Biochemist: The target is a transcriptional regulator from Yersinia enterocolitica.

Target sequence: MKLKKYLSSMPRGTSKKLAQQLGISPSHLSQWVTNKTTISPARCIEIEVLTDGVVTRADLRPNDWNSIWPDYQCNELNEMLEKGEV

Starting nanobody, numbered sequentially: QVQLQESGGGLVQAGGSLRLSCAASGTPYIIFRDGWYRQAPGKEREFVATIGIFGRTNYADSVKGRFTISRDNAKNTVYLQMNSLKPEDTAVYYCAVYEFIIGGGGLIYQYWGQGTQVTVSS

The two are predicted to dock like this:
Amino acid sequence: MKLKKYLSSMPRGTSKKLAQQLGISPSHLSQWVTNKTTISPARCIEIEVLTDGVVTRADLRPNDWNSIWPDYQCNELNEMLEKGEV
Amino acid sequence: QVQLQESGGGLVQAGGSLRLSCAASGTPYIIFRDGWYRQAPGKEREFVATIGIFGRTNYADSVKGRFTISRDNAKNTVYLQMNSLKPEDTAVYYCAVYEFIIGGGGLIYQYWGQGTQVTVSS
């Protein structure tokens, strides 16, 4: 799911809480949400984890995710949680 | 050094209800997901339910519509409301939490409670 769509589907205050968890300003997160700036590979992984895999690194970097993470499988986080194995 | 305390297990007749609680303490980082798992004798541990910090829930197919996971935001406590219990729900129920460290290279840490017995008699 795209980051903008995810946040618009969530209760009020979700964007503020996500920015707090990431340690960034609300305006910085807004630039990611509106595609004004590119989200670094490290930040893509953090957003994927915090959103429970709903917003994936492939969603955040649609043009180059497979070059950055050639071994990535988009359901890995949810499978880990369902198995209870890290 | 997350510590988990489960409670609410016991013996109940089929069709009955129980509410499990899991209180977490000593959380130095982000707990991004809480979960319930169960293990019956001679079987592998199986997933029951999880809840994220933004309220997203997932359930095993075998418990959908009967069990509800919830979180008390004022306390670090997660609940599992178990309704319409069946003998096949008999197991030790474990609470788990998942910790994620921002800037920690994507590592996820997992902590388990000691378990609470649920026994459903026919």

Structural biologist: All structures and binding effects here are computed, and none has been tested experimentally.

Biochemist: The first step changes the binder's isoleucine 30 to serine, phenylalanine 32 to leucine and tyrosine 98 to phenylalanine. On the target, Ile30 touches Gln21, Phe32 touches Val49 and Leu77, and Tyr98 touches Met80, Leu81 and Val86. Which direction does predicted binding move?

Structural biologist: Downward, in the prediction, so the starting design remains our template. No reliable complex emerges. Shrinking two hydrophobic CDR1 side chains may cost packing, but the substitutions cannot be judged separately.

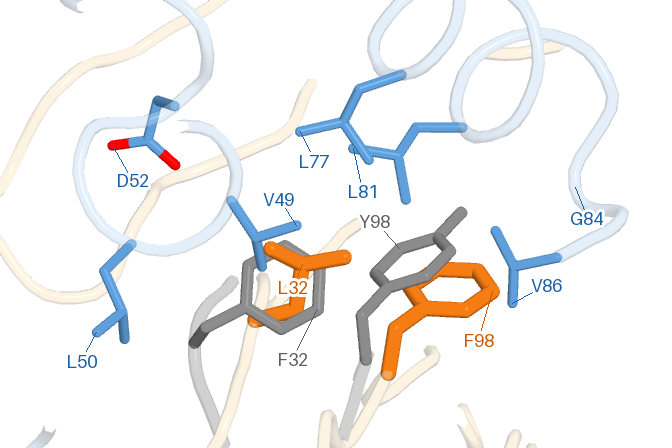
Tyrosine 98 to phenylalanine and phenylalanine 32 to leucine near target Val49, Leu77 and Leu81, with old side chains gray, new ones orange and target residues blue. Each close-up shows one of several predicted models, with close polar atoms joined by dashes; the text goes by what most predictions agree on, which may be fewer bonds.

Biochemist: Next come glycine 52 to tyrosine, phenylalanine 100 to valine and glycine 106 to tyrosine. The glycines graze target Asp52 and Ile45, respectively, while Phe100 rests against target Glu46 and Val49. Is this worth synthesizing, judging by predicted affinity?

Structural biologist: No, it is predicted to bind far worse. Its placement is uncertain. Tyrosines may crowd the space glycines leave open, and valine may be too short at 100.

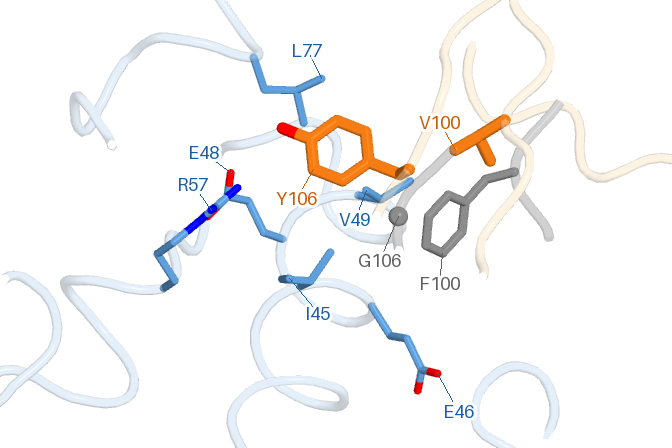
Glycine 106 to tyrosine and phenylalanine 100 to valine, with target Ile45, Glu46 and Val49.

Biochemist: Take isoleucine 30 to glycine, beside target Gln21, with phenylalanine 54 to tyrosine. That CDR2 ring sits among target Thr14, Lys17, Leu18 and Leu50. Would ordering this be expected to give me a better binder?

Structural biologist: No, a worse one is predicted, with no dependable pose. Glycine removes a side chain, and tyrosine's hydroxyl may be awkward in a largely nonpolar pocket.

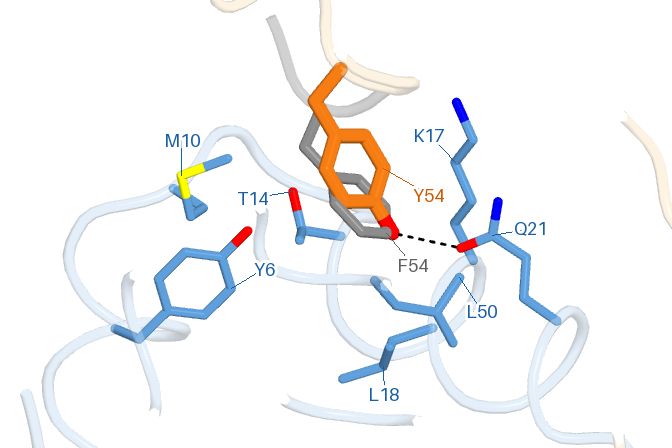
Phenylalanine 54 to tyrosine amid target Thr14, Lys17, Leu18 and Leu50.

Biochemist: Now phenylalanine 32 to leucine, arginine 33 to leucine and asparagine 58 to aspartate. Phe32 covers target Val49 and Leu77, Arg33 forms a salt bridge with target Asp52 and touches Leu81, and Asn58 has no lasting partner. Does computed affinity rise?

Structural biologist: No, predicted affinity falls sharply. The binding mode is unresolved, but removing a positive charge and adding a negative one plausibly suits this acidic surface poorly.

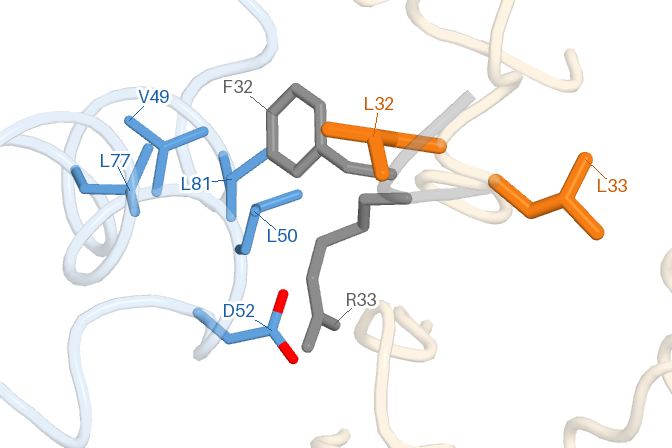
Phenylalanine 32 to leucine and arginine 33 to leucine, overlaid on the template's pose near target Val49, Asp52 and Leu81.

Biochemist: Rate phenylalanine 32 to methionine with arginine 33 to asparagine, replacing the same ring and salt-bridging residue.

Structural biologist: Very harmful, most likely, going by the prediction. Again the model cannot place the binder reliably. Methionine lacks the ring's flat face and asparagine lacks arginine's reach and charge, so either could matter.

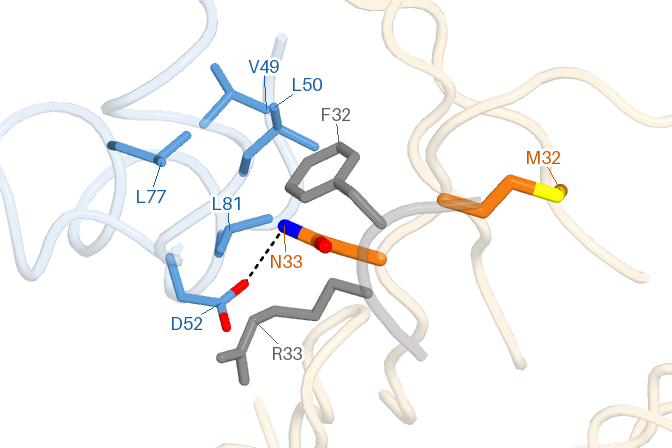
Phenylalanine 32 to methionine and arginine 33 to asparagine, with target Val49, Asp52 and Leu77.

Biochemist: Consider asparagine 58 to arginine, phenylalanine 100 to leucine and isoleucine 108 to leucine. Asn58 is unpartnered; in CDR3, Phe100 meets target Glu46 and Val49, and Ile108 meets target Met80 and Val86. Which way does modeled binding go?

Structural biologist: Upward, by prediction, and this becomes the template. Arg58 forms a salt bridge with target Glu82. Leu100 keeps the ring's partners and adds target Leu50, while Leu108 retains only target Met80. Charge pairing and a closer fit against the helix may both contribute.

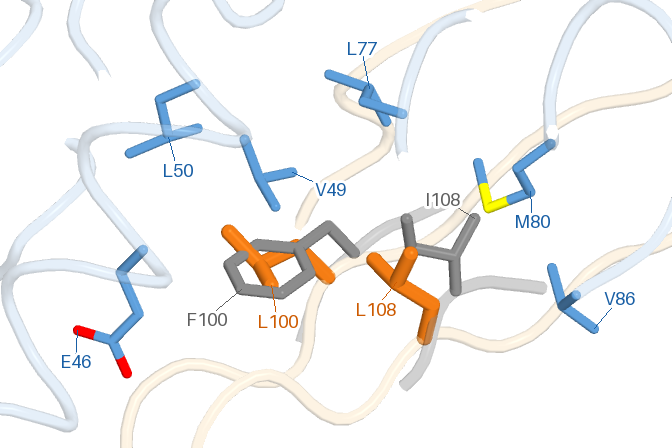
Phenylalanine 100 to leucine and isoleucine 108 to leucine, with target Glu46, Val49, Leu50 and Met80.

Biochemist: Then isoleucine 30 to valine, isoleucine 53 to leucine and glutamine 110 to glycine. Both isoleucines touch target Gln21, and Ile53's backbone hydrogen-bonds to target Lys17. Gln110 bonds to the backbone of target Gly84 and lies against Val86. Worth making?

Structural biologist: No, it is predicted to bind worse. Val30 and Leu53 still reach target Gln21, but the hydrogen bonds from 53 and 110 disappear, and binder Phe32 loses target Leu77. Those combined losses may explain it.

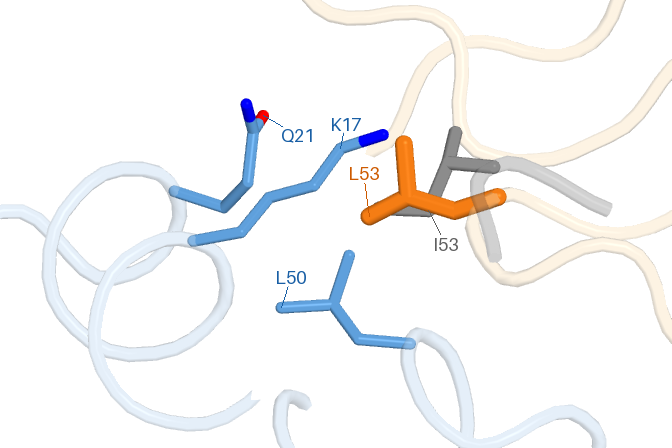
Isoleucine 53 to leucine beside target Lys17, Gln21 and Leu50.

Biochemist: What about tyrosine 98 to phenylalanine with glutamine 110 to glycine? Tyr98 contacts target Met80, Leu81 and Val86, and Gln110 holds target Gly84 and Val86. Is a better binder expected?

Structural biologist: No, the prediction is a worse one. Phe98 loses target Met80, and Gly110 only brushes target Val86. Together they may loosen the hold on the target's tail.

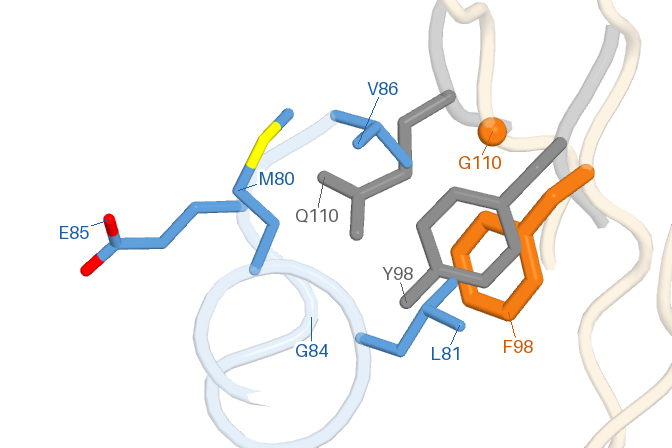
Tyrosine 98 to phenylalanine and glutamine 110 to glycine, with target Met80, Gly84 and Val86.

Biochemist: Next are isoleucine 30 to valine, glycine 52 to alanine and tyrosine 98 to phenylalanine. Ile30 touches target Gln21, Gly52 skims target Asp52, and Tyr98 meets target Met80, Leu81 and Val86. Is this a gain in computed affinity?

Structural biologist: Yes, predicted affinity improves, giving a new template. Val30 keeps target Gln21, Phe98 keeps target Leu81 and Val86, and Ala52 settles against target Asp52. Binder Phe32 gains target Leu81 and binder Arg33 bonds to target Asn78, although Ile53's backbone bond goes. Alanine's methyl may fill a small gap, but its effect is not isolated.

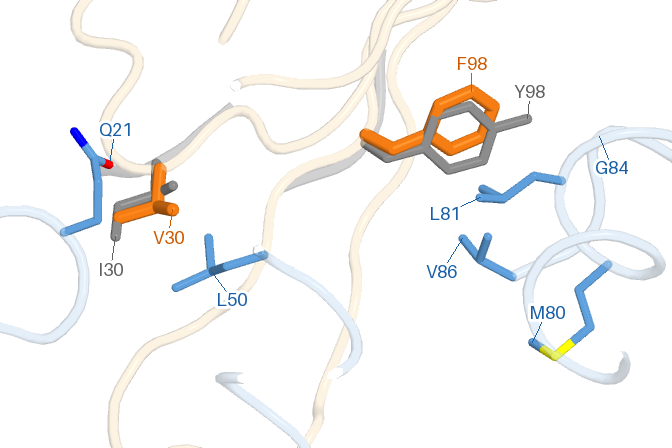
Tyrosine 98 to phenylalanine and isoleucine 30 to valine, with target Gln21, Leu81 and Val86.

Biochemist: How do you rate isoleucine 102 to alanine with glycine 103 to serine? Ile102 lies against target Gln21, Leu22 and Glu46, and Gly103's backbone hydrogen-bonds to that glutamate.

Structural biologist: Most likely harmful, as modeled. Ala102 reaches only target Leu22, and Ser103 merely grazes target Arg43 and Glu46. Binder Gly104 and Gly105 take over the bonding to Glu46, but apparently cannot make up for the lost packing.

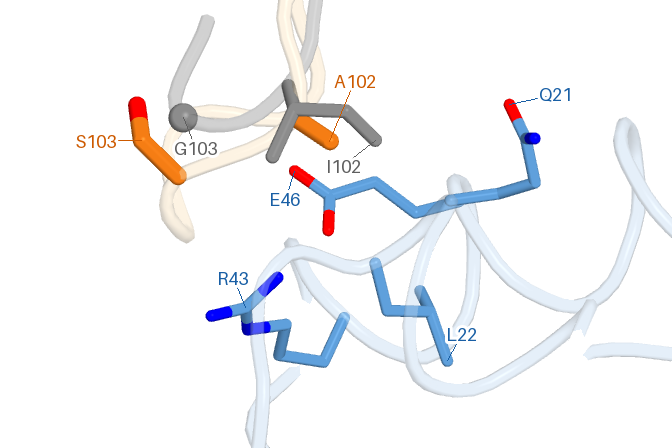
Isoleucine 102 to alanine and glycine 103 to serine, with target Leu22, Arg43 and Glu46.

Biochemist: Now aspartate 34 to glutamate and isoleucine 53 to leucine. Asp34 has no consistent contact, and Ile53 touches target Gln21 and Leu50. Where does predicted binding move?

Structural biologist: Upward in the model, and both substitutions enter the template. Glu34 remains unpartnered, Leu53 keeps only target Leu50, and binder Phe54 now reaches target Met10. The ring may sit better in its pocket, though the contacts do not clearly explain the gain.

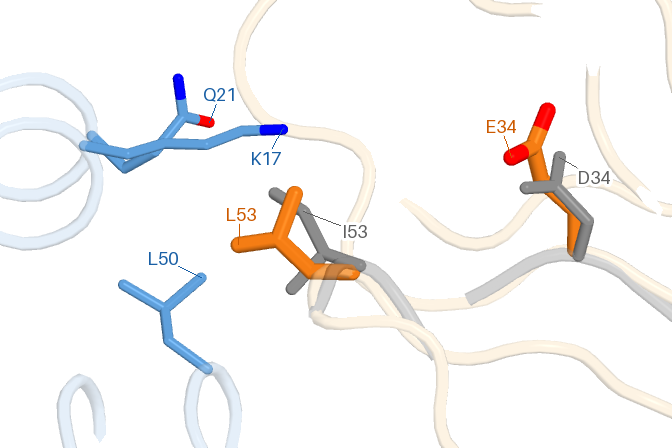
Isoleucine 53 to leucine and aspartate 34 to glutamate, with target Lys17, Gln21 and Leu50.

Biochemist: Take threonine 57 to leucine with glutamine 110 to glycine. Thr57 makes no regular contact, and Gln110 now touches target Val86 and bonds to its backbone. Is it predicted to bind more tightly, and so worth synthesizing?

Structural biologist: Probably not; predicted binding looks about unchanged, so the template stays. Leu57 finds no partner and Gly110 largely lets go, but binder Trp112 picks up a bond to target Val86's backbone. That may compensate, so the glutamine is not always needed.

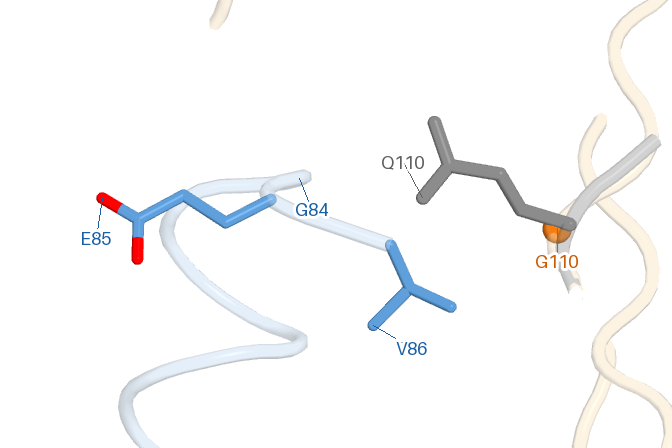
Glutamine 110 to glycine beside target Gly84, Glu85 and Val86.

Biochemist: Suppose we change valine 30 to tyrosine and leucine 53 to glutamate. They touch target Gln21 and Leu50, respectively. Is that order predicted to bring a better binder?

Structural biologist: No, a far worse one is expected. Tyr30 shifts to target Leu50, Glu53 has no stable partner, and binder Phe54 loses target Met10 and Thr14. A bulky ring and a charge beside this hydrophobic patch may unseat CDR2.

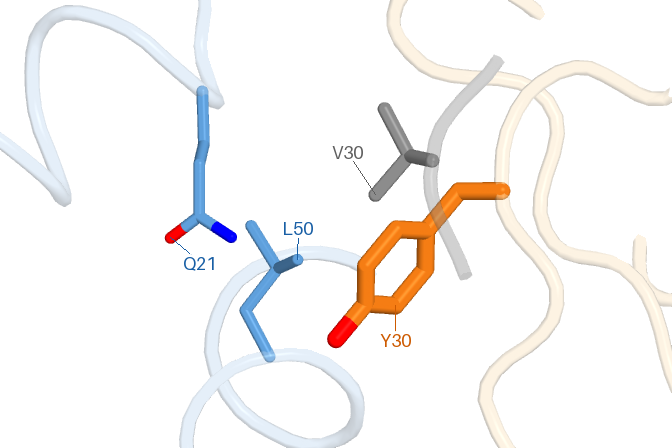
Valine 30 to tyrosine near target Gln21 and Leu50.

Biochemist: Next, phenylalanine 32 to valine, glycine 103 to serine and leucine 108 to glutamate. Phe32 spans target Val49, Leu77 and Leu81, Gly103 bonds to target Glu46, and Leu108 touches target Val86. Does predicted affinity increase?

Structural biologist: No, computed affinity drops greatly, without a trustworthy pose. Valine probably cannot span the ring's patch, and glutamate puts charge beside a nonpolar partner. Serine may also constrain the loop.

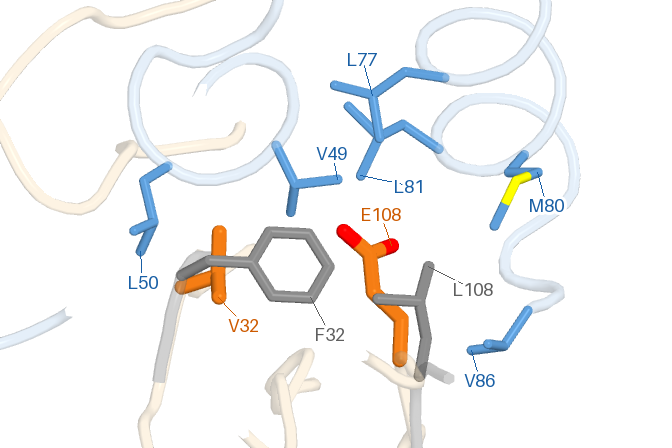
Phenylalanine 32 to valine and leucine 108 to glutamate, with target Val49, Leu77, Leu81 and Val86.

Biochemist: Rate arginine 33 to isoleucine with isoleucine 102 to lysine. Arg33 pairs with target Asp52, bonds to Asn78 and touches Leu81; Ile102 contacts target Leu22 and Glu46.

Structural biologist: It is predicted to be very harmful. Ile33 keeps only target Leu81, and Lys102 moves to target Gln21 without pairing with Glu46. Losing arginine's polar links and isoleucine's hydrophobic fit could both be costly.

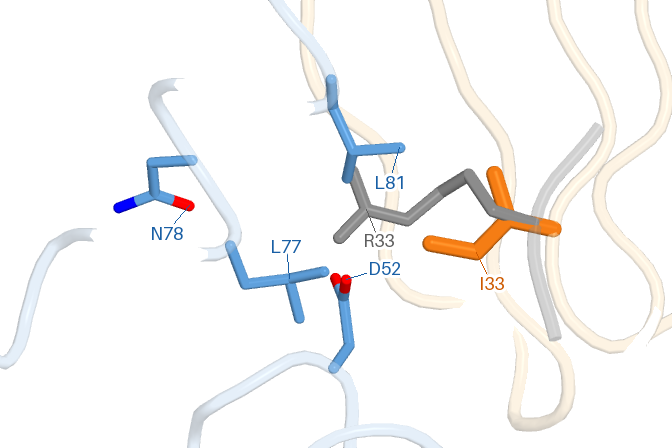
Arginine 33 to isoleucine, with target Asp52, Asn78 and Leu81.

Biochemist: Consider valine 30 to isoleucine, leucine 100 to phenylalanine and isoleucine 102 to valine. Val30 touches target Gln21, Leu100 touches target Glu46, Val49 and Leu50, and Ile102 touches target Leu22 and Glu46. Which direction now?

Structural biologist: Steeply downward, the model predicts. Ile30 keeps its partner, but Phe100 loses target Leu50, Val102 loses target Glu46, and binder Phe54 loses target Met10. All three substitutions stay hydrophobic, which suggests that exact shape matters.

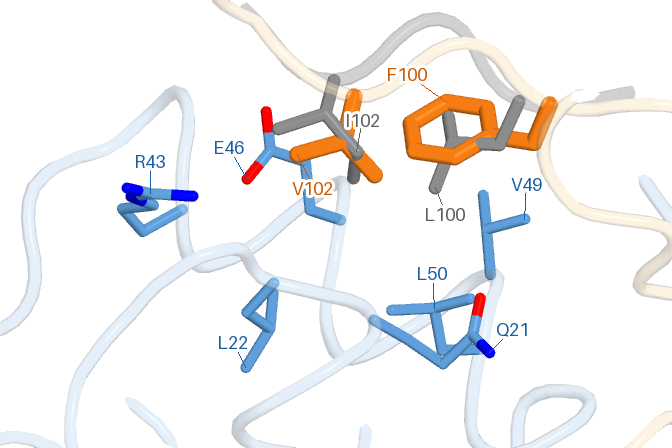
Isoleucine 102 to valine and leucine 100 to phenylalanine, with target Leu22, Glu46 and Leu50.

Biochemist: Then phenylalanine 54 to leucine, leucine 100 to isoleucine and isoleucine 102 to lysine. Phe54 nestles among target Met10, Thr14, Lys17, Leu18 and Leu50, while Leu100 and Ile102 cover the target surface around Glu46. Worth synthesizing?

Structural biologist: No, it is expected to bind far worse, and no convincing complex forms. Leucine may underfill the ring's pocket, while altered branching and added charge may disturb CDR3.

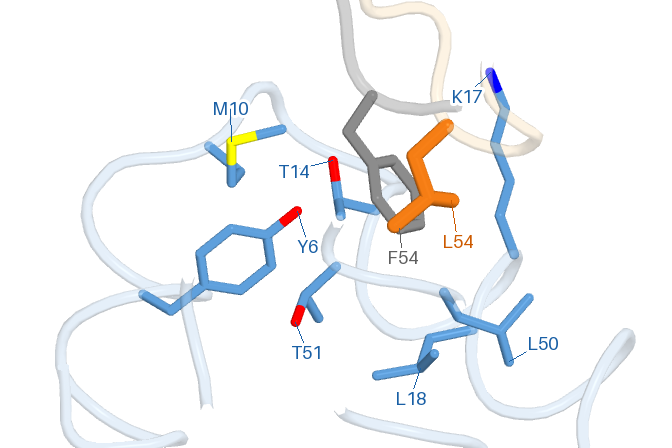
Phenylalanine 54 to leucine amid target Met10, Thr14, Leu18 and Leu50.

Biochemist: Which design comes out best?

Structural biologist: The template from step eleven, with a confidently modeled interface and far better predicted binding than the start. It carries Val30, Glu34, Ala52, Leu53, Arg58, Phe98, Leu100 and Leu108.

Final sequence: QVQLQESGGGLVQAGGSLRLSCAASGTPYVIFREGWYRQAPGKEREFVATIALFGRTRYADSVKGRFTISRDNAKNTVYLQMNSLKPEDTAVYYCAVFELIIGGGGLLYQYWGQGTQVTVSS

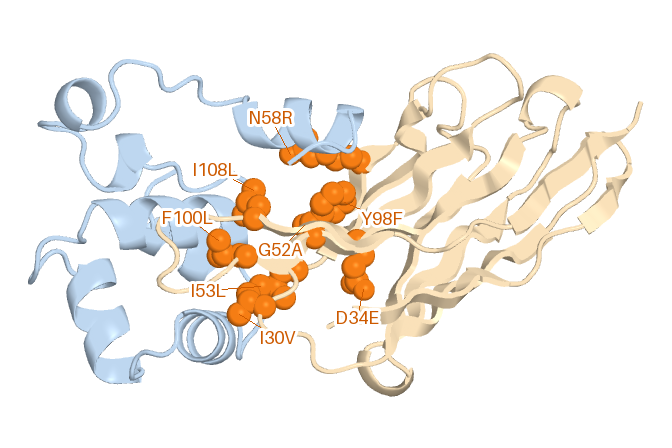
The final complex, with the target pale blue, the binder pale orange and side chains differing from the start as orange spheres.

Biochemist: What does this target want from a binder?

Structural biologist: The predictions favor fitted hydrophobic side chains alongside positive charge. Binder Phe54 fills the pocket around target Leu18 and Leu50, and Phe32 covers target Val49, Leu77 and Leu81. Leu53, Leu100 and Ile102 supply aliphatic packing around target Leu22, Glu46 and Leu50, with Gly103's backbone bonding to Glu46. In this design, binder Arg33, Arg56 and Arg58 all form salt bridges with target Asp52, while Tyr37, Phe98, Leu108, Gln110 and Trp112 hold the target's tail.

They favor modest side chains at binder positions 30 and 52, valine and alanine, and disfavor replacing Phe32, Arg33 or Phe54, shortening Ile102, or putting charge at 53, 102 or 108. Since every step combines substitutions, each single-position preference remains an inference.